Substitutions in a nanobody designed against an antibiotic biosynthesis monooxygenase

The target was an antibiotic biosynthesis monooxygenase from Alphaproteobacteria, or possibly one domain of it: MKRSTFGQINRITTAAGKRDEVFQLVLTGSDKMPGCKSYVVGKDAENEDVIWVSEVWDSPDLQAASLKLPETGAAVEEAMSMIVTFETVATTAPTIAV

The starting binder was a nanobody (VHH) of 125 residues: QVQLVESGGGSVQAGGSLRLSCAASGRTSSVNGMAWFRQAPGKERENVAVIFLRFGRTYYAESVKGRFTISRDNAKNTVYLQMNSLKPEDTAVYYCAALRNIDFRSLERYEPDYWGQGTQVTVSS

Co-folded model of the target and the binder:
């Protein structure tokens, strides 16, 4: 009962005062993404400009395809104007119990 | 851990067009941006264009804006630079580069994580 998947841990730094707005945009459509097994978005406890996203997907291709979904793509485009940096901190191969 | 291979360079008369390709392989899932740089003889390497792979947002050096277009294919393993209305001053070695971290505060201060070997573009008058 074990299966390899594709995981990423991403760190987003926002413009000052924009974290809450970017946080909501990053969550937009996250429950409708085919192949997404987990999508956890957190506000950094110490840095008021930082958001963390932990993602788990069936494959890298399904993660890439999520950007073409209308709701997800529009939200990411809008959030881009408020993002200062975007970094993939880790790429993982999570194990998901079935 | 990311390998980048450029192709499509060559010689062309001023006013002509070329399309450069950059094939990426290896651990490409951590790459969030791709860029083209160029270096003319005796000059410092300069950023020409950047694409943010998550949704295709692009940036261009002022000297190429309106003439060059950076794009990617659906597989996102290949990035292109379409160069139109070429001028002799566009003569340079063109390098593909990959970025893990995108910093929108200054494109001039980018230090890409990975570089290709370069492809020569020569524009004759």
């Amino acid at each position: 009962m074990k299966r390899s998947t594709f995981g990423q841990i991403n760190r987003i730094t926002t413009a000052a005062g924009k974290r809450d707005e970017v946080f909501q945009l990053v969550l937009t459509g996250s429950d409708k993404m085919p192949g997404c097994k987990s999508y956890v978005v957190g506000k950094d406890a110490e840095n008021e400009d930082v958001i963390w996203v932990s993602e788990v997907w069936d494959s890298p291709d399904l993660q890439a395809a999520s950007l073409k979904l209308p709701e997800t793509g529009a939200a990411v485009e809008e959030a881009m104007s408020m993002i200062v940096t975007f970094e993939t901190v880790a790429t993982t191969a999570p194990t998901i119990a079935v | 851990q990311v390998q980048l291979v450029e192709s499509g360079g060559g010689s062309v008369q001023a006013g002509g067009s070329l399309r450069l390709s950059c094939a990426a392989s290896g651990r490409t899932s951590s790459v969030n941006g791709m860029a083209w740089f160029r270096q003319a003889p005796g000059k410092e390497r300069e950023n020409v264009a950047v694409i943010f792979l998550r949704f295709g947002r692009t940036y261009y050096a002022e000297s190429v804006k309106g003439r060059f277009t950076i794009s990617r294919d659906n597989a996102k393993n290949t990035v292109y630079l379409q160069m139109n209305s070429l001028k002799p001053e566009d003569t340079a070695v063109y390098y593909c580069a990959a970025l893990r971290n995108i910093d929108f505060r200054s494109l001039e201060r980018y230090e890409p994580d990975y570089w290709g070997q370069g492809t020569q573009v020569t524009v004759s008058s």

The site combined strand residues of the target, chiefly Phe6, Gln8 and Val84 to Thr88, with hydrophobic helix residues including Leu67, Val76 and Met80. The binder's CDR1 lay against the strands, CDR2 reached the helices, and CDR3 paired its backbone with target Val84 and Phe86. Numbering is sequential along each chain and follows no antibody scheme.

All structures and effects on binding described here were computed, and none was measured in a laboratory. Each candidate was made from the running best, and its substitutions were carried forward only where stated.

The R54F+I102Y candidate's predicted affinity sank below that of the starting design. Binder Arg54 had formed a hydrogen bond to target Gln8 and a salt bridge with Glu55, while resting against Leu67 and Phe86. Binder Ile102 had paired its backbone with target Phe86. The candidate could not be placed reliably, and the two effects could not be separated.

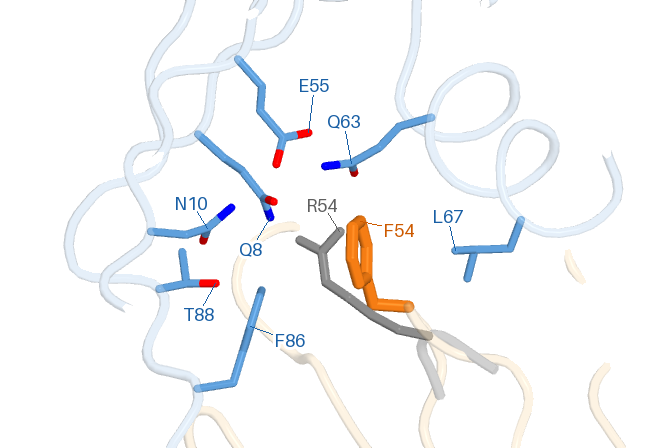
R54F, with the old side chain in gray, the new one in orange, and target residues including Gln8, Glu55 and Leu67 in blue. The close-ups each come from a single predicted structure, whose polar contacts are dashed; the description keeps to bonds found in a majority of the models.

For F52Q+F55Y, modelled binding was weaker than that of the running best. Both CDR2 phenylalanines had touched target Met80, with Phe52 also meeting target Phe86 and Phe55 meeting target Val76. Added polarity may have suited this greasy patch poorly, though no dependable complex emerged to show it.

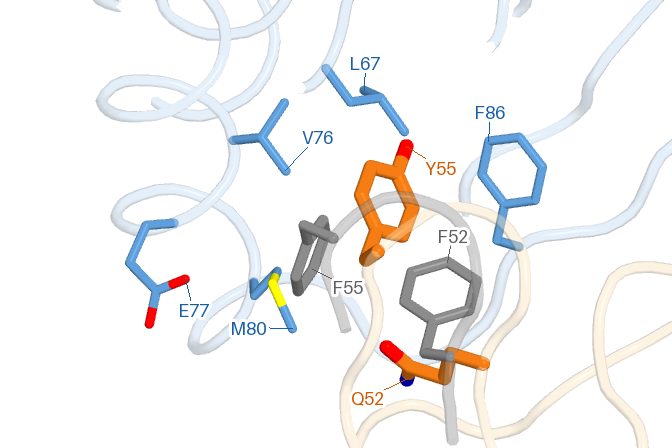
F52Q+F55Y near target Val76, Met80 and Phe86.

S29D left predicted affinity about as it was. This CDR1 position kept its backbone hydrogen bond to target Gln8 and traded contact with Phe6 for packing and a hydrogen bond at Thr91. The exchange appeared roughly even, and the binder retained Ser29.

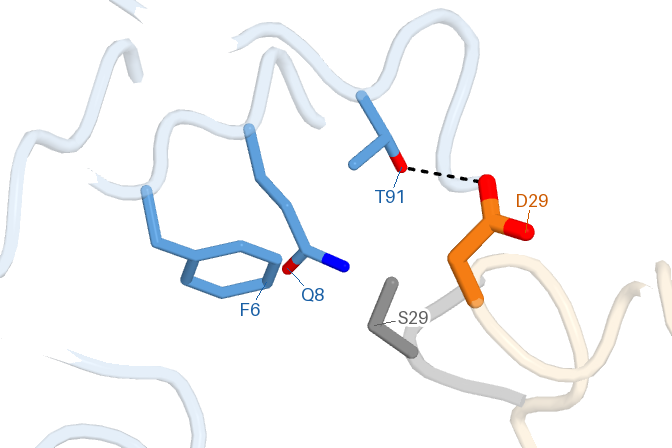
S29D beside target Phe6, Gln8 and Thr91.

After F104V, the computed affinity was lower. In CDR3, Phe104 had rested on target Met80 and Ile83 while its backbone bonded to that of Val84. Valine is also hydrophobic but was perhaps too short to fill that space, although its placement was uncertain.

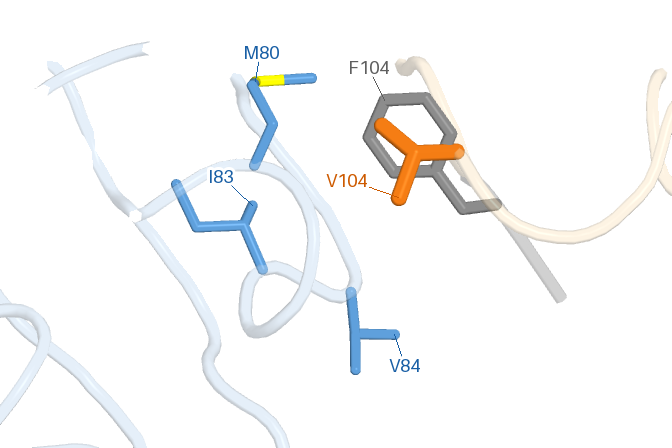
F104V with target Met80, Ile83 and Val84.

The F104R candidate's predicted affinity also fell below the running best. Arginine offered length, but would have brought a charge to target Met80 and Ile83, and again no trustworthy arrangement was found. Together, the two candidates suggested a need for both bulk and hydrophobicity at binder position 104.

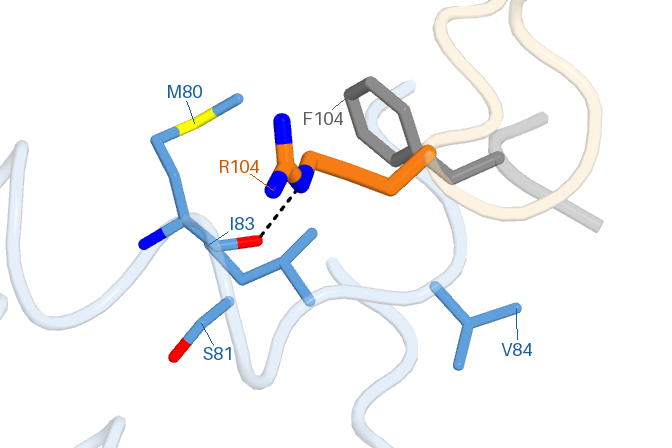
F104R with target Met80, Ser81, Ile83 and Val84.

With S30M+R54K, modelled binding was on par with the running best, and neither substitution was kept. Binder Met30 preserved serine's contact with target Thr88 and also reached Thr91. Binder Lys54 still bonded to target Gln8 and lay against Leu67 and Phe86, but lacked the Glu55 salt bridge. That bridge may have been dispensable, or offset by gains such as a new hydrogen bond from binder Arg57 to the target's Met80 backbone.

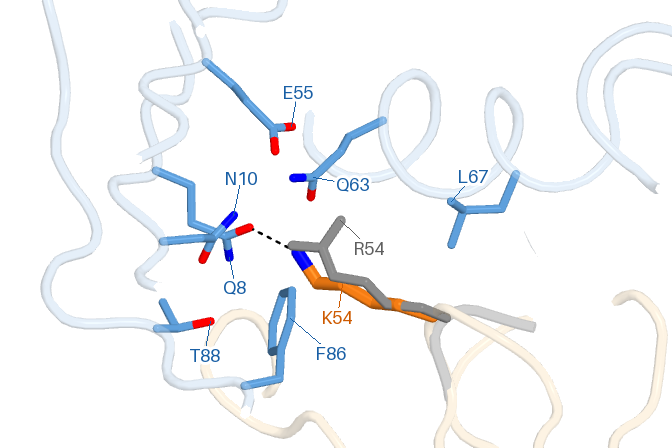
R54K among target Gln8, Glu55, Leu67 and Phe86.

R54S was predicted to weaken affinity. The binding geometry was unresolved, but serine was presumably too short to reach target Gln8 or to cover Leu67 and Phe86 as arginine and lysine had.

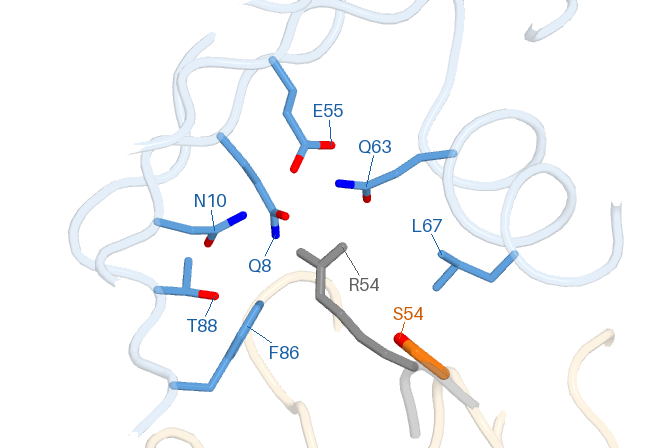
R54S among target Gln8, Glu55, Leu67 and Phe86.

After R54F alone, the expected affinity was lower, with no well-defined complex. A phenyl ring supplies hydrophobic surface but cannot replace arginine's hydrogen bond to target Gln8, so size alone seemed insufficient here.

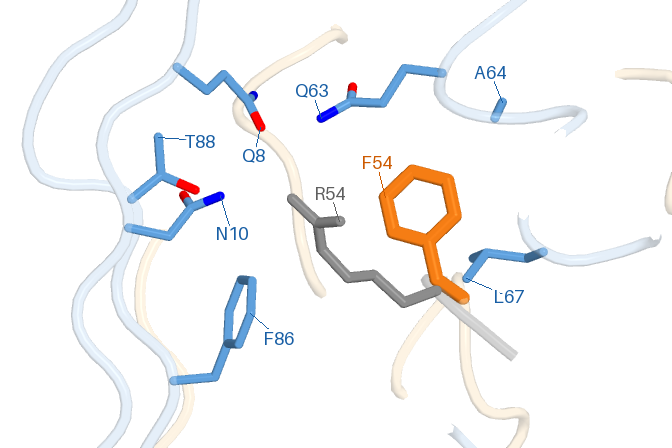
R54F near target Gln8, Ala64, Leu67 and Phe86.

The N101R candidate's predicted affinity rose above the running best. In CDR3, Asn101 had simply touched target Glu87, whereas arginine kept that contact and added a salt bridge, a plausible benefit of pairing opposite charges. Binder Arg57 also gained a hydrogen bond to the backbone of target Met80, and binder Arg100 paired its backbone with target Thr88. N101R was carried forward.

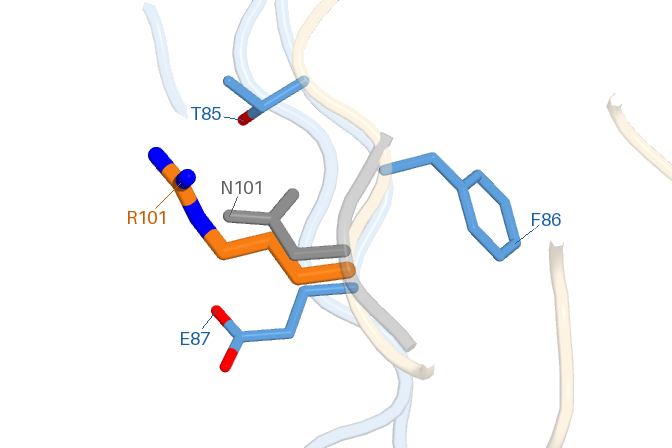
N101R alongside target Thr85, Phe86 and Glu87.

For S29A+I102A, computed binding was weaker than that of the new running best. Both alanines kept the earlier contacts, Ala29 with target Phe6 and Gln8, and Ala102 with the backbone of target Phe86. Binder Arg101 gained contact with target Thr85, but binder Arg100 lost its backbone pairing with target Thr88. That loss may have mattered, since contacts at the substituted positions offered no explanation.

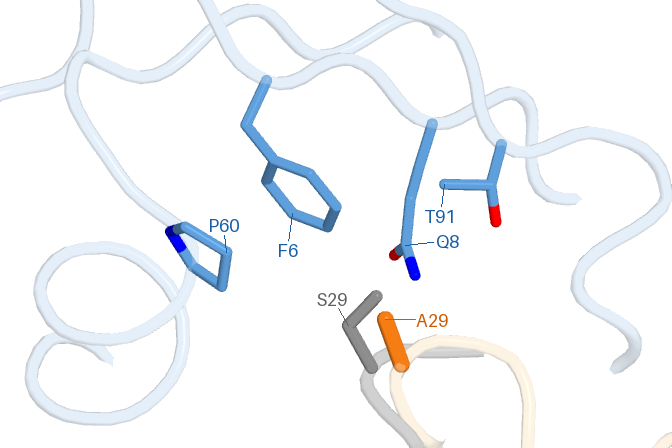
S29A near target Phe6, Gln8 and Thr91.

N32W sharply weakened predicted affinity. The compact Asn32 of CDR1 had sat against target Phe86 and formed a hydrogen bond to Thr88. Tryptophan probably crowded this spot and forfeited the bond, though the candidate could not be positioned with confidence.

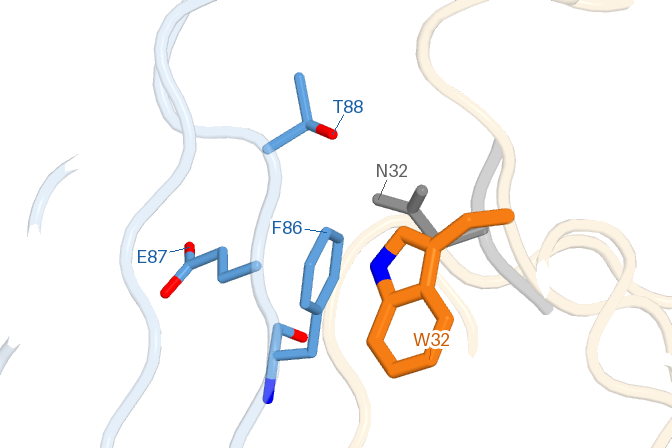
N32W beside target Phe86, Glu87 and Thr88.

After N32F+R57V, the modelled affinity was much lower, again without a reliable structure. Phenylalanine lacked the amide with which binder Asn32 could bond to target Thr88, and valine lacked the reach of binder Arg57, which had touched target Met80 and bonded to its backbone. The result fitted an intolerance of rings at position 32 but did not isolate it.

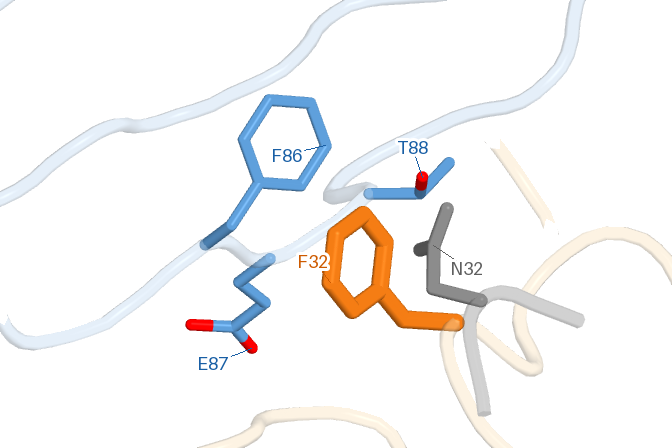
N32F beside target Phe86, Glu87 and Thr88.

The R54G+D103A candidate's predicted affinity dropped below the running best. Binder Gly54 lost target Gln8 and Phe86 and only grazed Leu67. In CDR3, Ala103 merely brushed target Val84 and Thr85, where aspartate had packed against Thr85. Nearby contacts shifted too, with binder Phe104 meeting target Phe86 as binder Phe52 left it. Either shortened side chain could have been responsible.

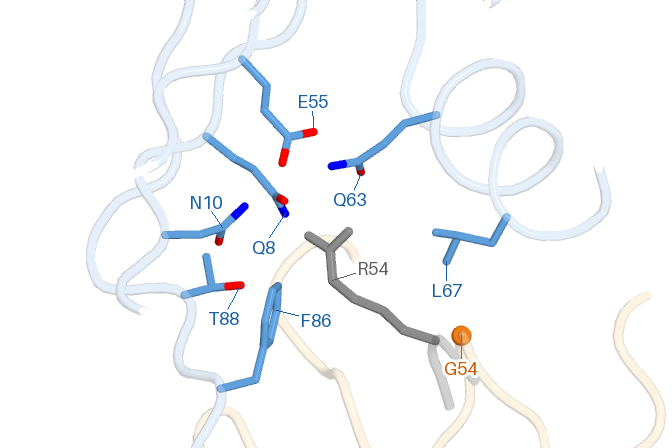
R54G among target Gln8, Leu67 and Phe86.

With R57K, computed binding was about equal to that of the running best, so the binder kept Arg57. Lysine still lay against target Met80 but made no hydrogen bond to its backbone, which suggested that this bond contributed little.

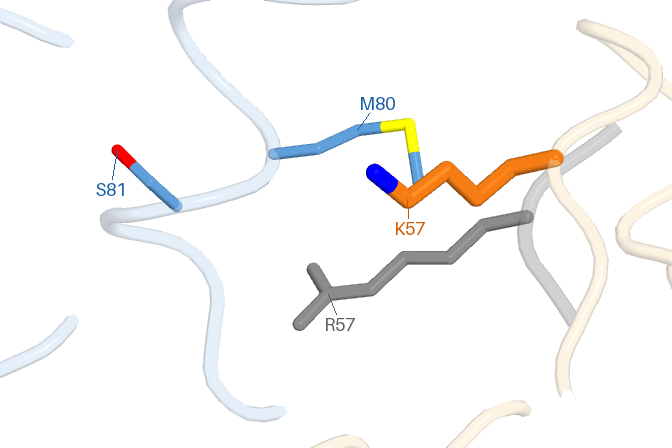
R57K next to target Met80 and Ser81.

L99S+R100K greatly improved predicted affinity, and both CDR3 substitutions were carried forward. Position 99 had no persistent target contact before or after, and Lys100 kept the backbone pairing with target Thr88. Binder Arg101 and Phe104 both gained contact with target Thr85, while binder Phe55 left target Leu67 and binder Arg57 lost its bond to target Met80. These modest shifts did not readily explain so large a gain. The loop may have settled better along the strand, but neither substitution was tried alone.

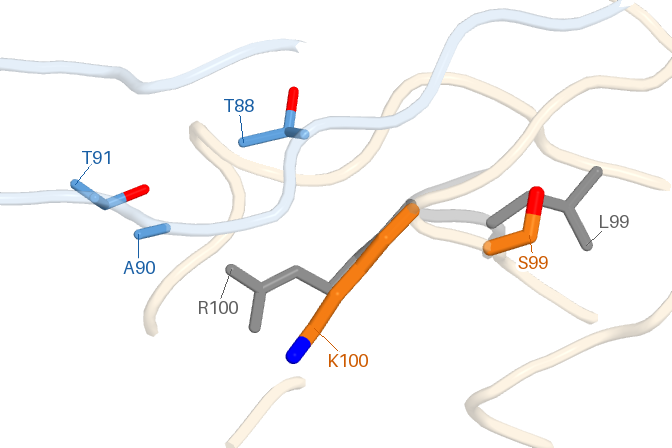
L99S+R100K with target Thr88, Ala90 and Thr91.

After D103S, the expected affinity was far lower. Binder Asp103 had packed against target Thr85, whereas serine only skimmed Val84 and Thr85, and binder Phe104 lost its Thr85 contact as well. Aspartate had no salt bridge to the target, so it may have served by holding this part of CDR3 in shape.

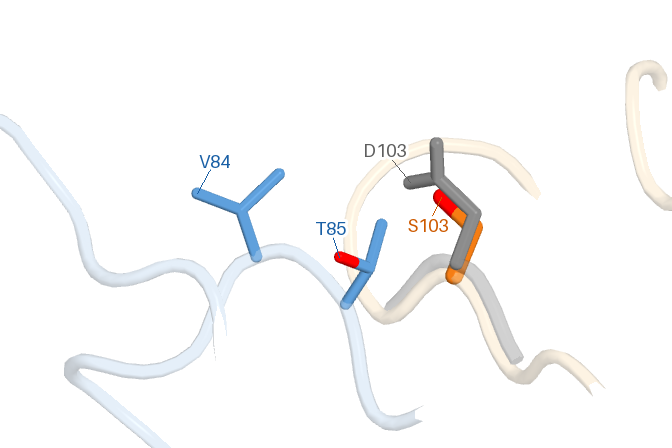
D103S next to target Val84 and Thr85.

The R54N+R101E candidate's predicted affinity sank far below the running best. No credible placement was obtained. Asparagine probably fell short of binder Arg54's contacts with target Gln8, Leu67 and Phe86, while glutamate put a negative charge where binder Arg101 had met target Thr85 and the acidic Glu87. Both could have contributed.

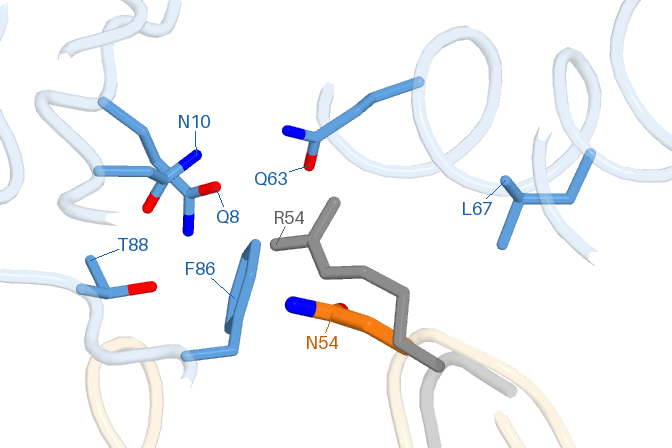
R54N among target Gln8, Leu67 and Phe86.

For S30N+R54Y, modelled binding was much weaker than that of the running best. Binder Tyr54 covered target Gln63, Leu67 and Phe86 but made no hydrogen bond to Gln8. Binder Asn30 hardly reached target Thr88, on which serine had rested. Binder Ser29 also left target Phe6, and binder Lys100 lost its pairing with target Thr88, suggesting that the two substitutions together loosened the hold on the strands.

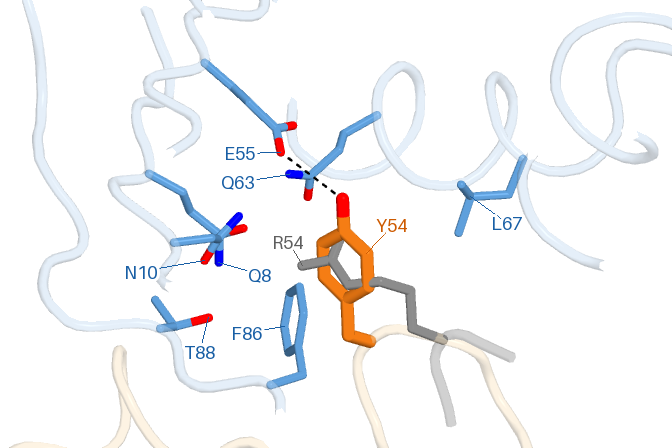
R54Y among target Gln8, Gln63, Leu67 and Phe86.

The best design overall carried L99S+R100K+N101R: QVQLVESGGGSVQAGGSLRLSCAASGRTSSVNGMAWFRQAPGKERENVAVIFLRFGRTYYAESVKGRFTISRDNAKNTVYLQMNSLKPEDTAVYYCAASKRIDFRSLERYEPDYWGQGTQVTVSS

It was predicted to bind far better than the starting design, with moderate confidence in the modelled interface.

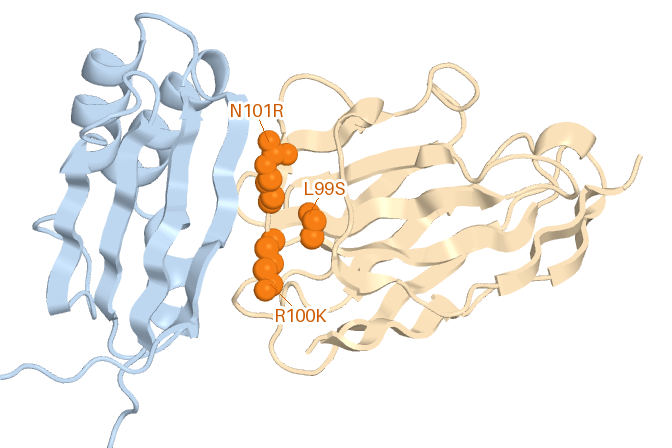
The whole final complex, with the target in pale blue, the binder in pale orange, and side chains that differ from the start as orange spheres.

The predictions favored a CDR3 running along the target strand, with the backbones of binder Lys100, Ile102 and Phe104 bonded to target Thr88, Phe86 and Val84, respectively. Within that loop they preferred Ser99 and Lys100 as a pair, aspartate at 103, and a large hydrophobic ring at 104 against target Met80 and Ile83. Arginine was favored at 101 beside target Glu87, although its salt bridge did not persist in the final model.

Elsewhere on the binder, they favored a compact hydrogen-bonding residue at 32, phenylalanines at 52 and 55 (tested only together), and a long, positively charged side chain at 54 able to reach target Gln8 across Leu67 and Phe86. Aspartate at 29 and lysine at 57 were tolerated. The predictions argued against rings at 32, short or aromatic residues at 54, serine at 103, and small or charged residues at 104.